The nanobody covers a largely helical face of the toxin RelG from Actinomycetes, along with the edge of a neighboring strand. Exposed hydrophobic side chains share this surface with charged ones. All structures here are models, and every effect on binding is a computed estimate that has not been checked by experiment.

Target sequence: MSELPWKVELTPGARRDLGRLPENVAWAAMTFVTERLPVNPYRIGKPLNDPYAHLRSARMGHYRVLYRIDEDRGAVYVVAIRPRSDVYGIH

Starting nanobody: QVQLQESGGGLVQAGGSLRLSCAVSGSISGIRITGWYRQAPGKQREFVASINYLDLTIYRDSVKGRFTISRDNAKNTVYLQMNSLKPEDTAVYYCNARKRVSRNSPDATDYWGQGTQVTVSS

Numbering runs sequentially along each chain, without an antibody scheme. Initially, the nanobody's Ile33, Phe47, Ser50, Asn52 and Ile58 cover the target's Trp27 and Met30, while its Arg32 and Arg100 form salt bridges with target Glu35. Each variant alters the working design, the best nanobody so far.

## Variant 1: positions 56 and 58

Changing leucine 56 to phenylalanine and isoleucine 58 to tryptophan makes predicted affinity fall sharply. These CDR2 residues originally rest on the target, Leu56 on Leu10 and Arg15, and Ile58 on Ala26, Trp27 and Met30. The variant cannot be placed reliably, perhaps because two aromatic rings overfill a close-fitting patch.

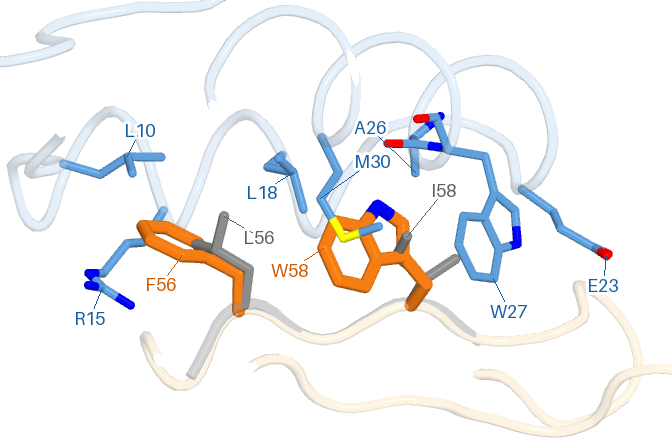
Leucine 56 to phenylalanine and isoleucine 58 to tryptophan, overlaid on the earlier pose near Leu10, Trp27 and Met30, with old side chains gray, new ones orange and target residues blue. These views use one predicted model apiece and draw its polar contacts as dashes; the text follows the consensus of the predictions, so the two can differ.

## Variant 2: positions 54 and 55

With leucine 54 to alanine and aspartate 55 to threonine, the design ranks worse. Leu54 lies against target Val8 and makes a backbone hydrogen bond to Arg15, whereas alanine only grazes both. Position 55 stays marginal, and the binder shifts. Lost hydrophobic bulk is a plausible cause, though the substitutions are not separated.

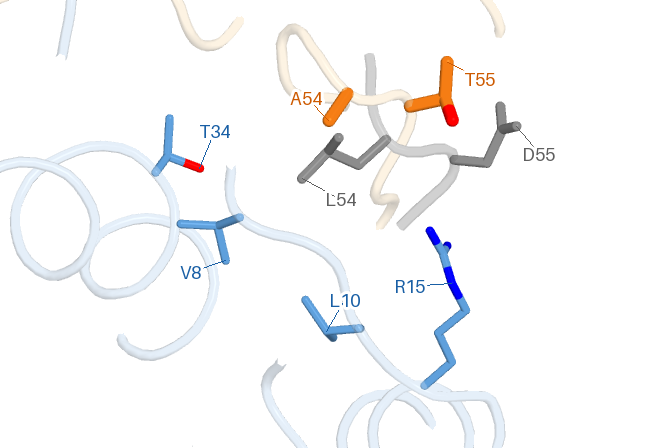
Leucine 54 to alanine and aspartate 55 to threonine, with target Val8, Leu10 and Arg15.

## Variant 3: position 106

Proline 106 to alanine leaves predicted affinity essentially unchanged. Neither residue makes lasting contact with the target from this CDR3 position, and the starting design is kept.

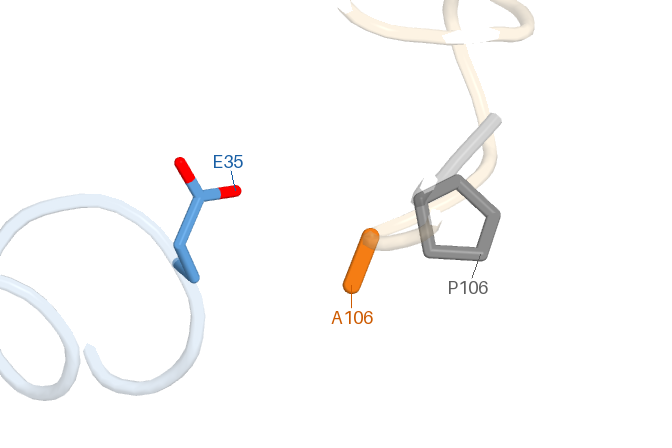
Proline 106 to alanine, with target Glu35.

## Variant 4: positions 32 and 58

Predicted affinity rises with arginine 32 to threonine and isoleucine 58 to valine, and this becomes the working design. In CDR1, position 32 trades its salt bridge to target Glu35 for contact with Thr34. Val58 still covers target Ala26, Trp27 and Met30. The binder resettles, losing two framework hydrogen bonds while its Ile33 gains target Thr31, Thr34 and Glu35. Smaller side chains may let the helix sit closer, but neither can be credited alone.

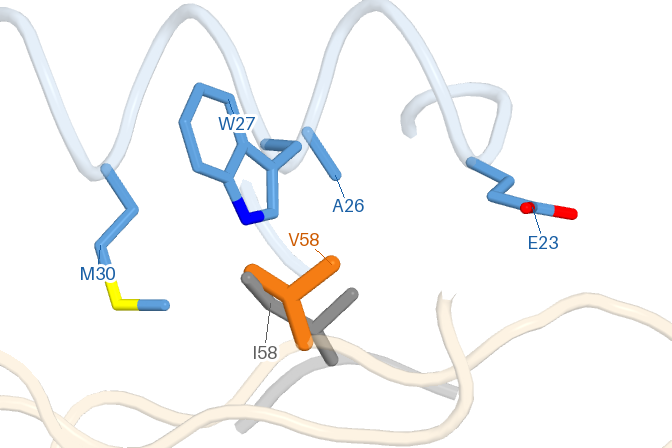
Isoleucine 58 to valine, with target Ala26, Trp27 and Met30.

## Variant 5: positions 33 and 100

The combination of isoleucine 33 to glycine and arginine 100 to histidine ranks far worse. Ile33 spans target Met30, Thr31, Thr34 and Glu35, while Arg100 in CDR3 hydrogen-bonds to the backbone of the last two. Glycine offers no side chain and histidine lacks arginine's reach, which may be why no dependable complex emerges.

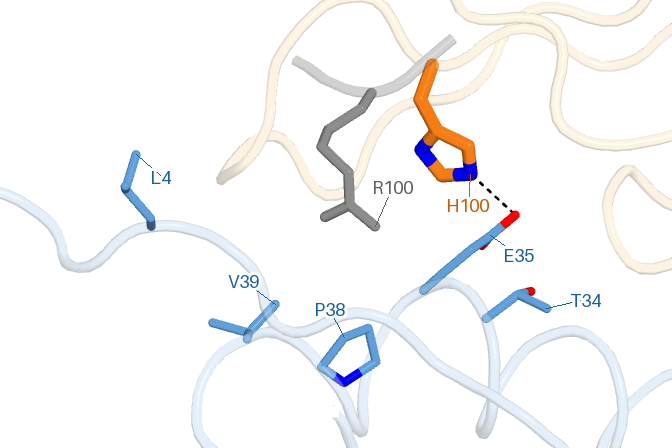
Arginine 100 to histidine, with target Leu4, Thr34 and Glu35.

## Variant 6: position 51

Isoleucine 51 to phenylalanine lowers predicted affinity. Both side chains only skim target Met30, and the binder's Leu56 actually gains contact with that methionine. The contacts do not explain the decline.

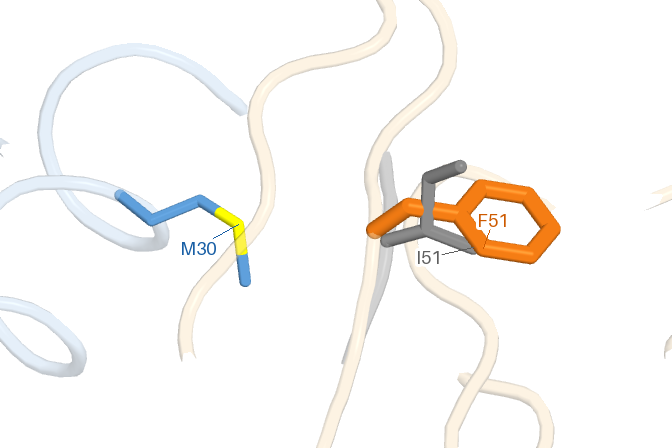
Isoleucine 51 to phenylalanine, with target Met30.

## Variant 7: positions 59 and 108

Replacing two residues, tyrosine 59 to glutamate and alanine 108 to glutamate, brings a steep fall in predicted affinity. Tyr59 sits at the fringe of target Glu23, and Ala108 at the fringe of Glu35. The binding mode becomes uncertain, plausibly because each new carboxylate faces a like charge.

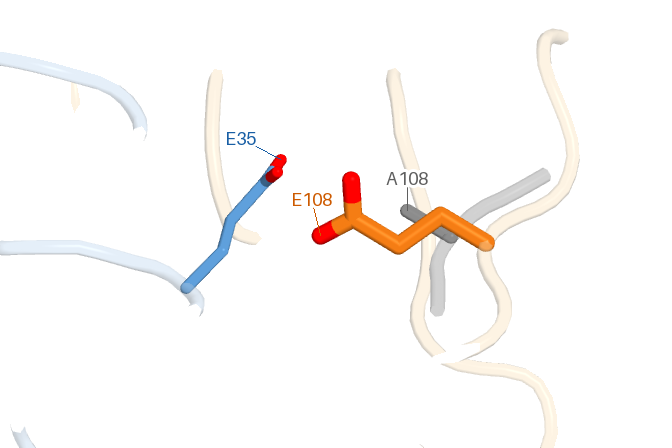
Alanine 108 to glutamate, overlaid on the earlier pose beside target Glu35.

## Variant 8: position 53

After tyrosine 53 to histidine, the design ranks about the same and is not adopted. Tyrosine contacts target Met1, Leu4 and Thr34, while histidine merely brushes Thr34. The binder's Arg100 also lets go of Leu4, so these peripheral contacts appear to contribute little.

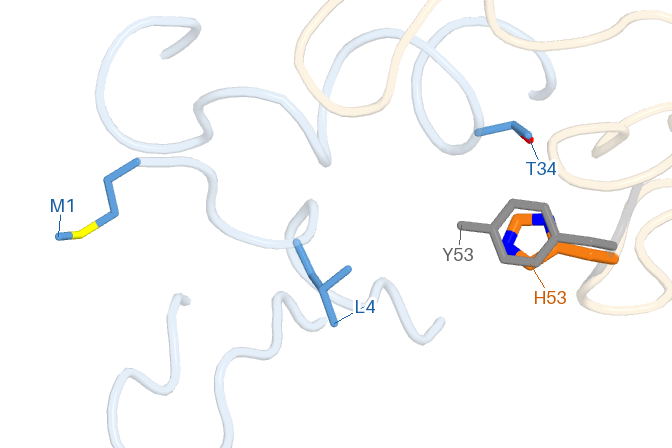
Tyrosine 53 to histidine, with target Met1, Leu4 and Thr34.

## Variant 9: position 108

Alanine 108 to valine raises predicted affinity and is carried forward. Alanine hardly reaches target Glu35, but valine sits against it, and the binder's Thr32 now hydrogen-bonds to that glutamate. A small branched side chain probably fills a gap beside Glu35 while leaving its carboxylate free for polar partners.

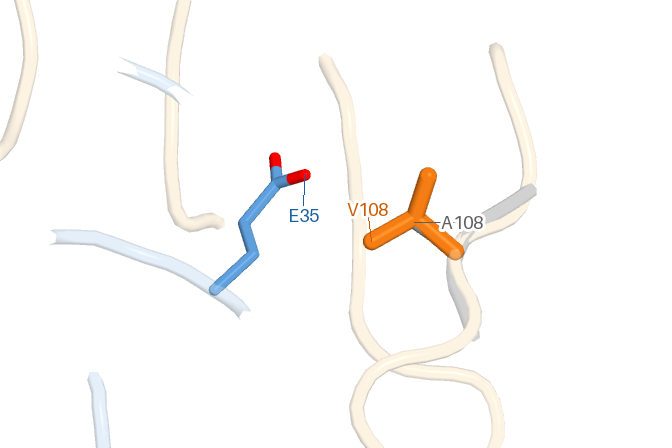
Alanine 108 to valine, with target Glu35.

## Variant 10: positions 53 and 108

Tyrosine 53 to phenylalanine together with valine 108 to leucine ranks much worse. Phenylalanine keeps the contact with target Thr34, but leucine no longer holds against Glu35. The binder moves, and its Thr32 loses Glu35 too. Leucine may be the wrong shape here, although the missing tyrosine hydroxyl could also matter.

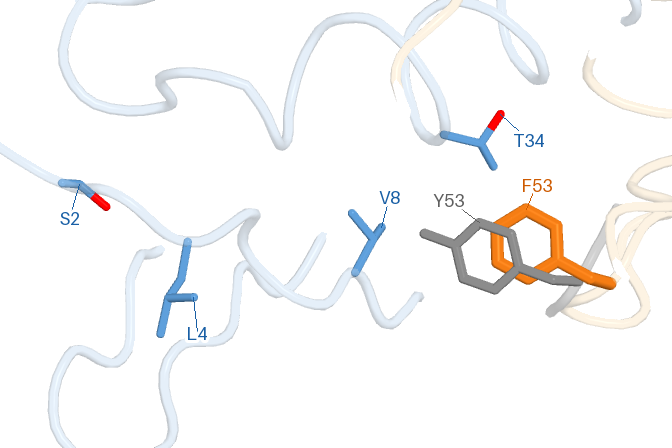
Tyrosine 53 to phenylalanine, with target Leu4, Val8 and Thr34.

## Variant 11: positions 52 and 53

Predicted affinity drops heavily with asparagine 52 to histidine and tyrosine 53 to isoleucine. Histidine still meets target Met30 and Thr34 but lacks asparagine's hydrogen bond to Thr34, and Ile53 falls out of contact. The binder is displaced, breaking the link from its Thr32 to target Glu35. A ring at 52 may be too bulky this close to the helix.

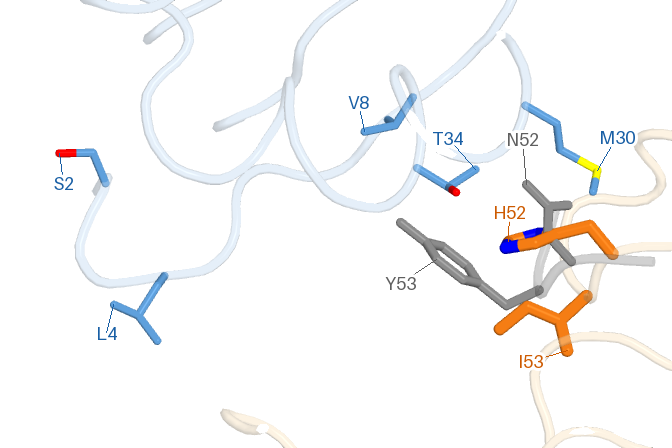
Asparagine 52 to histidine and tyrosine 53 to isoleucine, with target Met30 and Thr34.

## Variant 12: positions 29 and 57

The variant carrying serine 29 to leucine and threonine 57 to proline ranks worse. Both positions touch the target only faintly before and after, but the binder's Leu56 loses target Met30. Proline restricts the backbone and might disturb its neighbor, though that explanation is tentative.

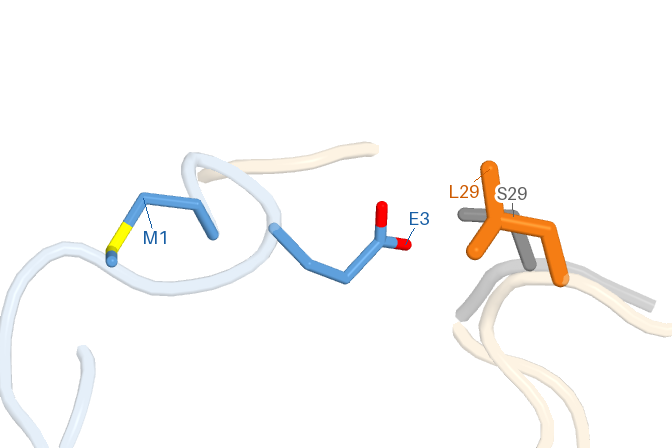
Serine 29 to leucine, with target Met1 and Glu3.

## Variant 13: positions 52 and 98

Asparagine 52 to threonine plus arginine 98 to asparagine causes a large fall in predicted affinity. Thr52 remains against target Met30 and Thr34 without the hydrogen bond. In CDR3, Arg98 both leans on target Trp27 and forms a salt bridge with Glu35, while asparagine keeps only a hydrogen bond to Glu35. The binder's Ile33 and Ser50 also lose Trp27, so several losses probably add up.

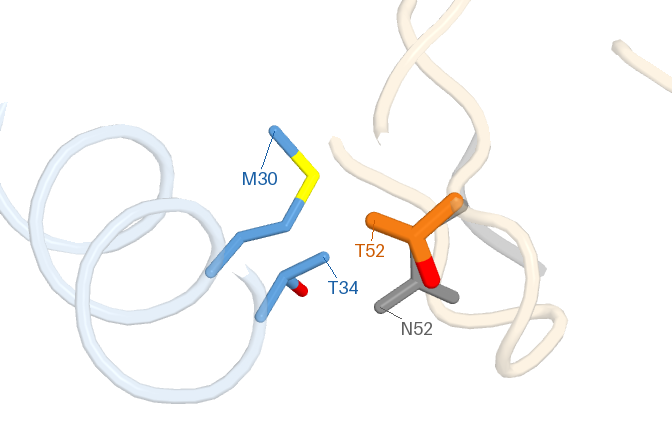
Asparagine 52 to threonine, with target Met30 and Thr34.

## Variant 14: positions 31 and 33

With isoleucine 31 to leucine and isoleucine 33 to glutamate, the design ranks far worse. Ile31 is peripheral, but Ile33 nestles among target Trp27, Met30, Thr31 and Thr34. No trustworthy arrangement is found, and burying a charge on this largely nonpolar patch is the likelier cause.

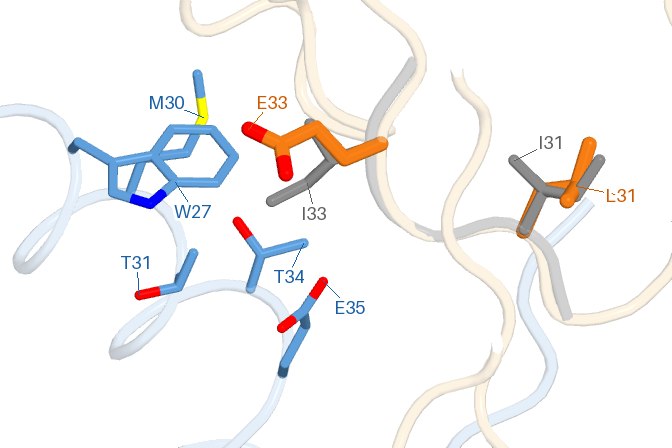
Isoleucine 31 to leucine and isoleucine 33 to glutamate, overlaid on the earlier pose near target Trp27, Met30 and Thr34.

## Variant 15: positions 52 and 103

Asparagine 52 to serine and arginine 103 to proline raise predicted affinity, and both enter the working design. Serine preserves the contacts with target Met30 and Thr34, including the hydrogen bond, in less space. Pro103 has only glancing contact where arginine lay against target Glu3, and the binder's Asn104 takes over there. Its Leu54 also gains target Thr34. A closer fit or a stiffer CDR3 could be responsible.

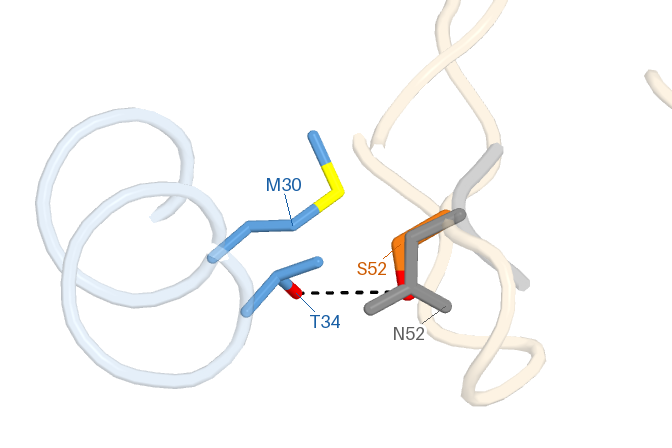
Asparagine 52 to serine, with target Met30 and Thr34.

## Variant 16: positions 32 and 58

Predicted affinity falls markedly with threonine 32 to lysine and valine 58 to isoleucine. Despite its complementary charge, lysine gives up threonine's hold on target Glu35. Ile58 keeps valine's contacts and adds target Leu18, yet the binder's Ser52 and Leu54 both lose Thr34. The larger pair may prop the surfaces apart.

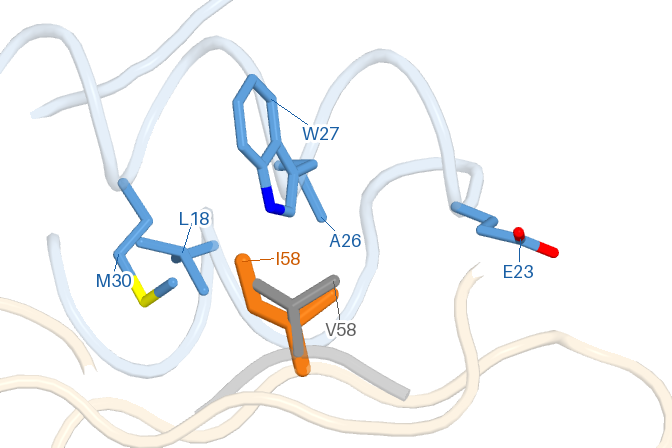
Valine 58 to isoleucine, with target Leu18, Ala26, Trp27 and Met30.

## What the predictions favor

The best design is variant 15, which carries Thr32, Ser52, Val58, Pro103 and Val108. It ranks far better than the start, and its interface is modeled with confidence.

Final nanobody: QVQLQESGGGLVQAGGSLRLSCAVSGSISGITITGWYRQAPGKQREFVASISYLDLTVYRDSVKGRFTISRDNAKNTVYLQMNSLKPEDTAVYYCNARKRVSPNSPDVTDYWGQGTQVTVSS

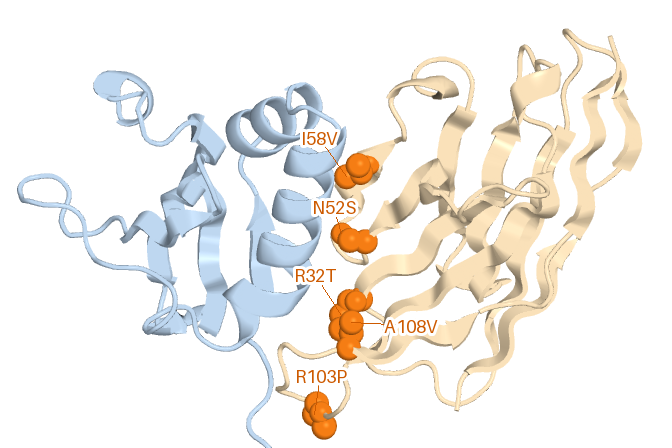
The final complex, with the target pale blue, the binder pale orange and side chains that differ from the start as orange spheres.

The predictions favor aliphatic side chains of modest size over the target's hydrophobic patch: Ile33 and Val58 on Trp27 and Met30, with Leu54 and Leu56 extending toward Val8, Leu10 and Arg15. At target Thr34, they favor a small hydrogen-bonding residue at binder position 52. Target Glu35 is best served by a mixed group, with Thr32 supplying a hydrogen bond, Arg98 a salt bridge, Arg100 bonds to the backbone and Val108 a nonpolar wall. Valine 108 is the only gain isolated by a single substitution, so the other preferences are less certain.

The models argue against large aromatics at binder positions 51, 56 and 58, glycine or a charge at 33, shortening the arginines at 98 and 100, and acidic residues facing target Glu23 or Glu35. Even an opposite charge is no guarantee, since the higher-ranking designs have threonine at 32 in place of arginine or lysine.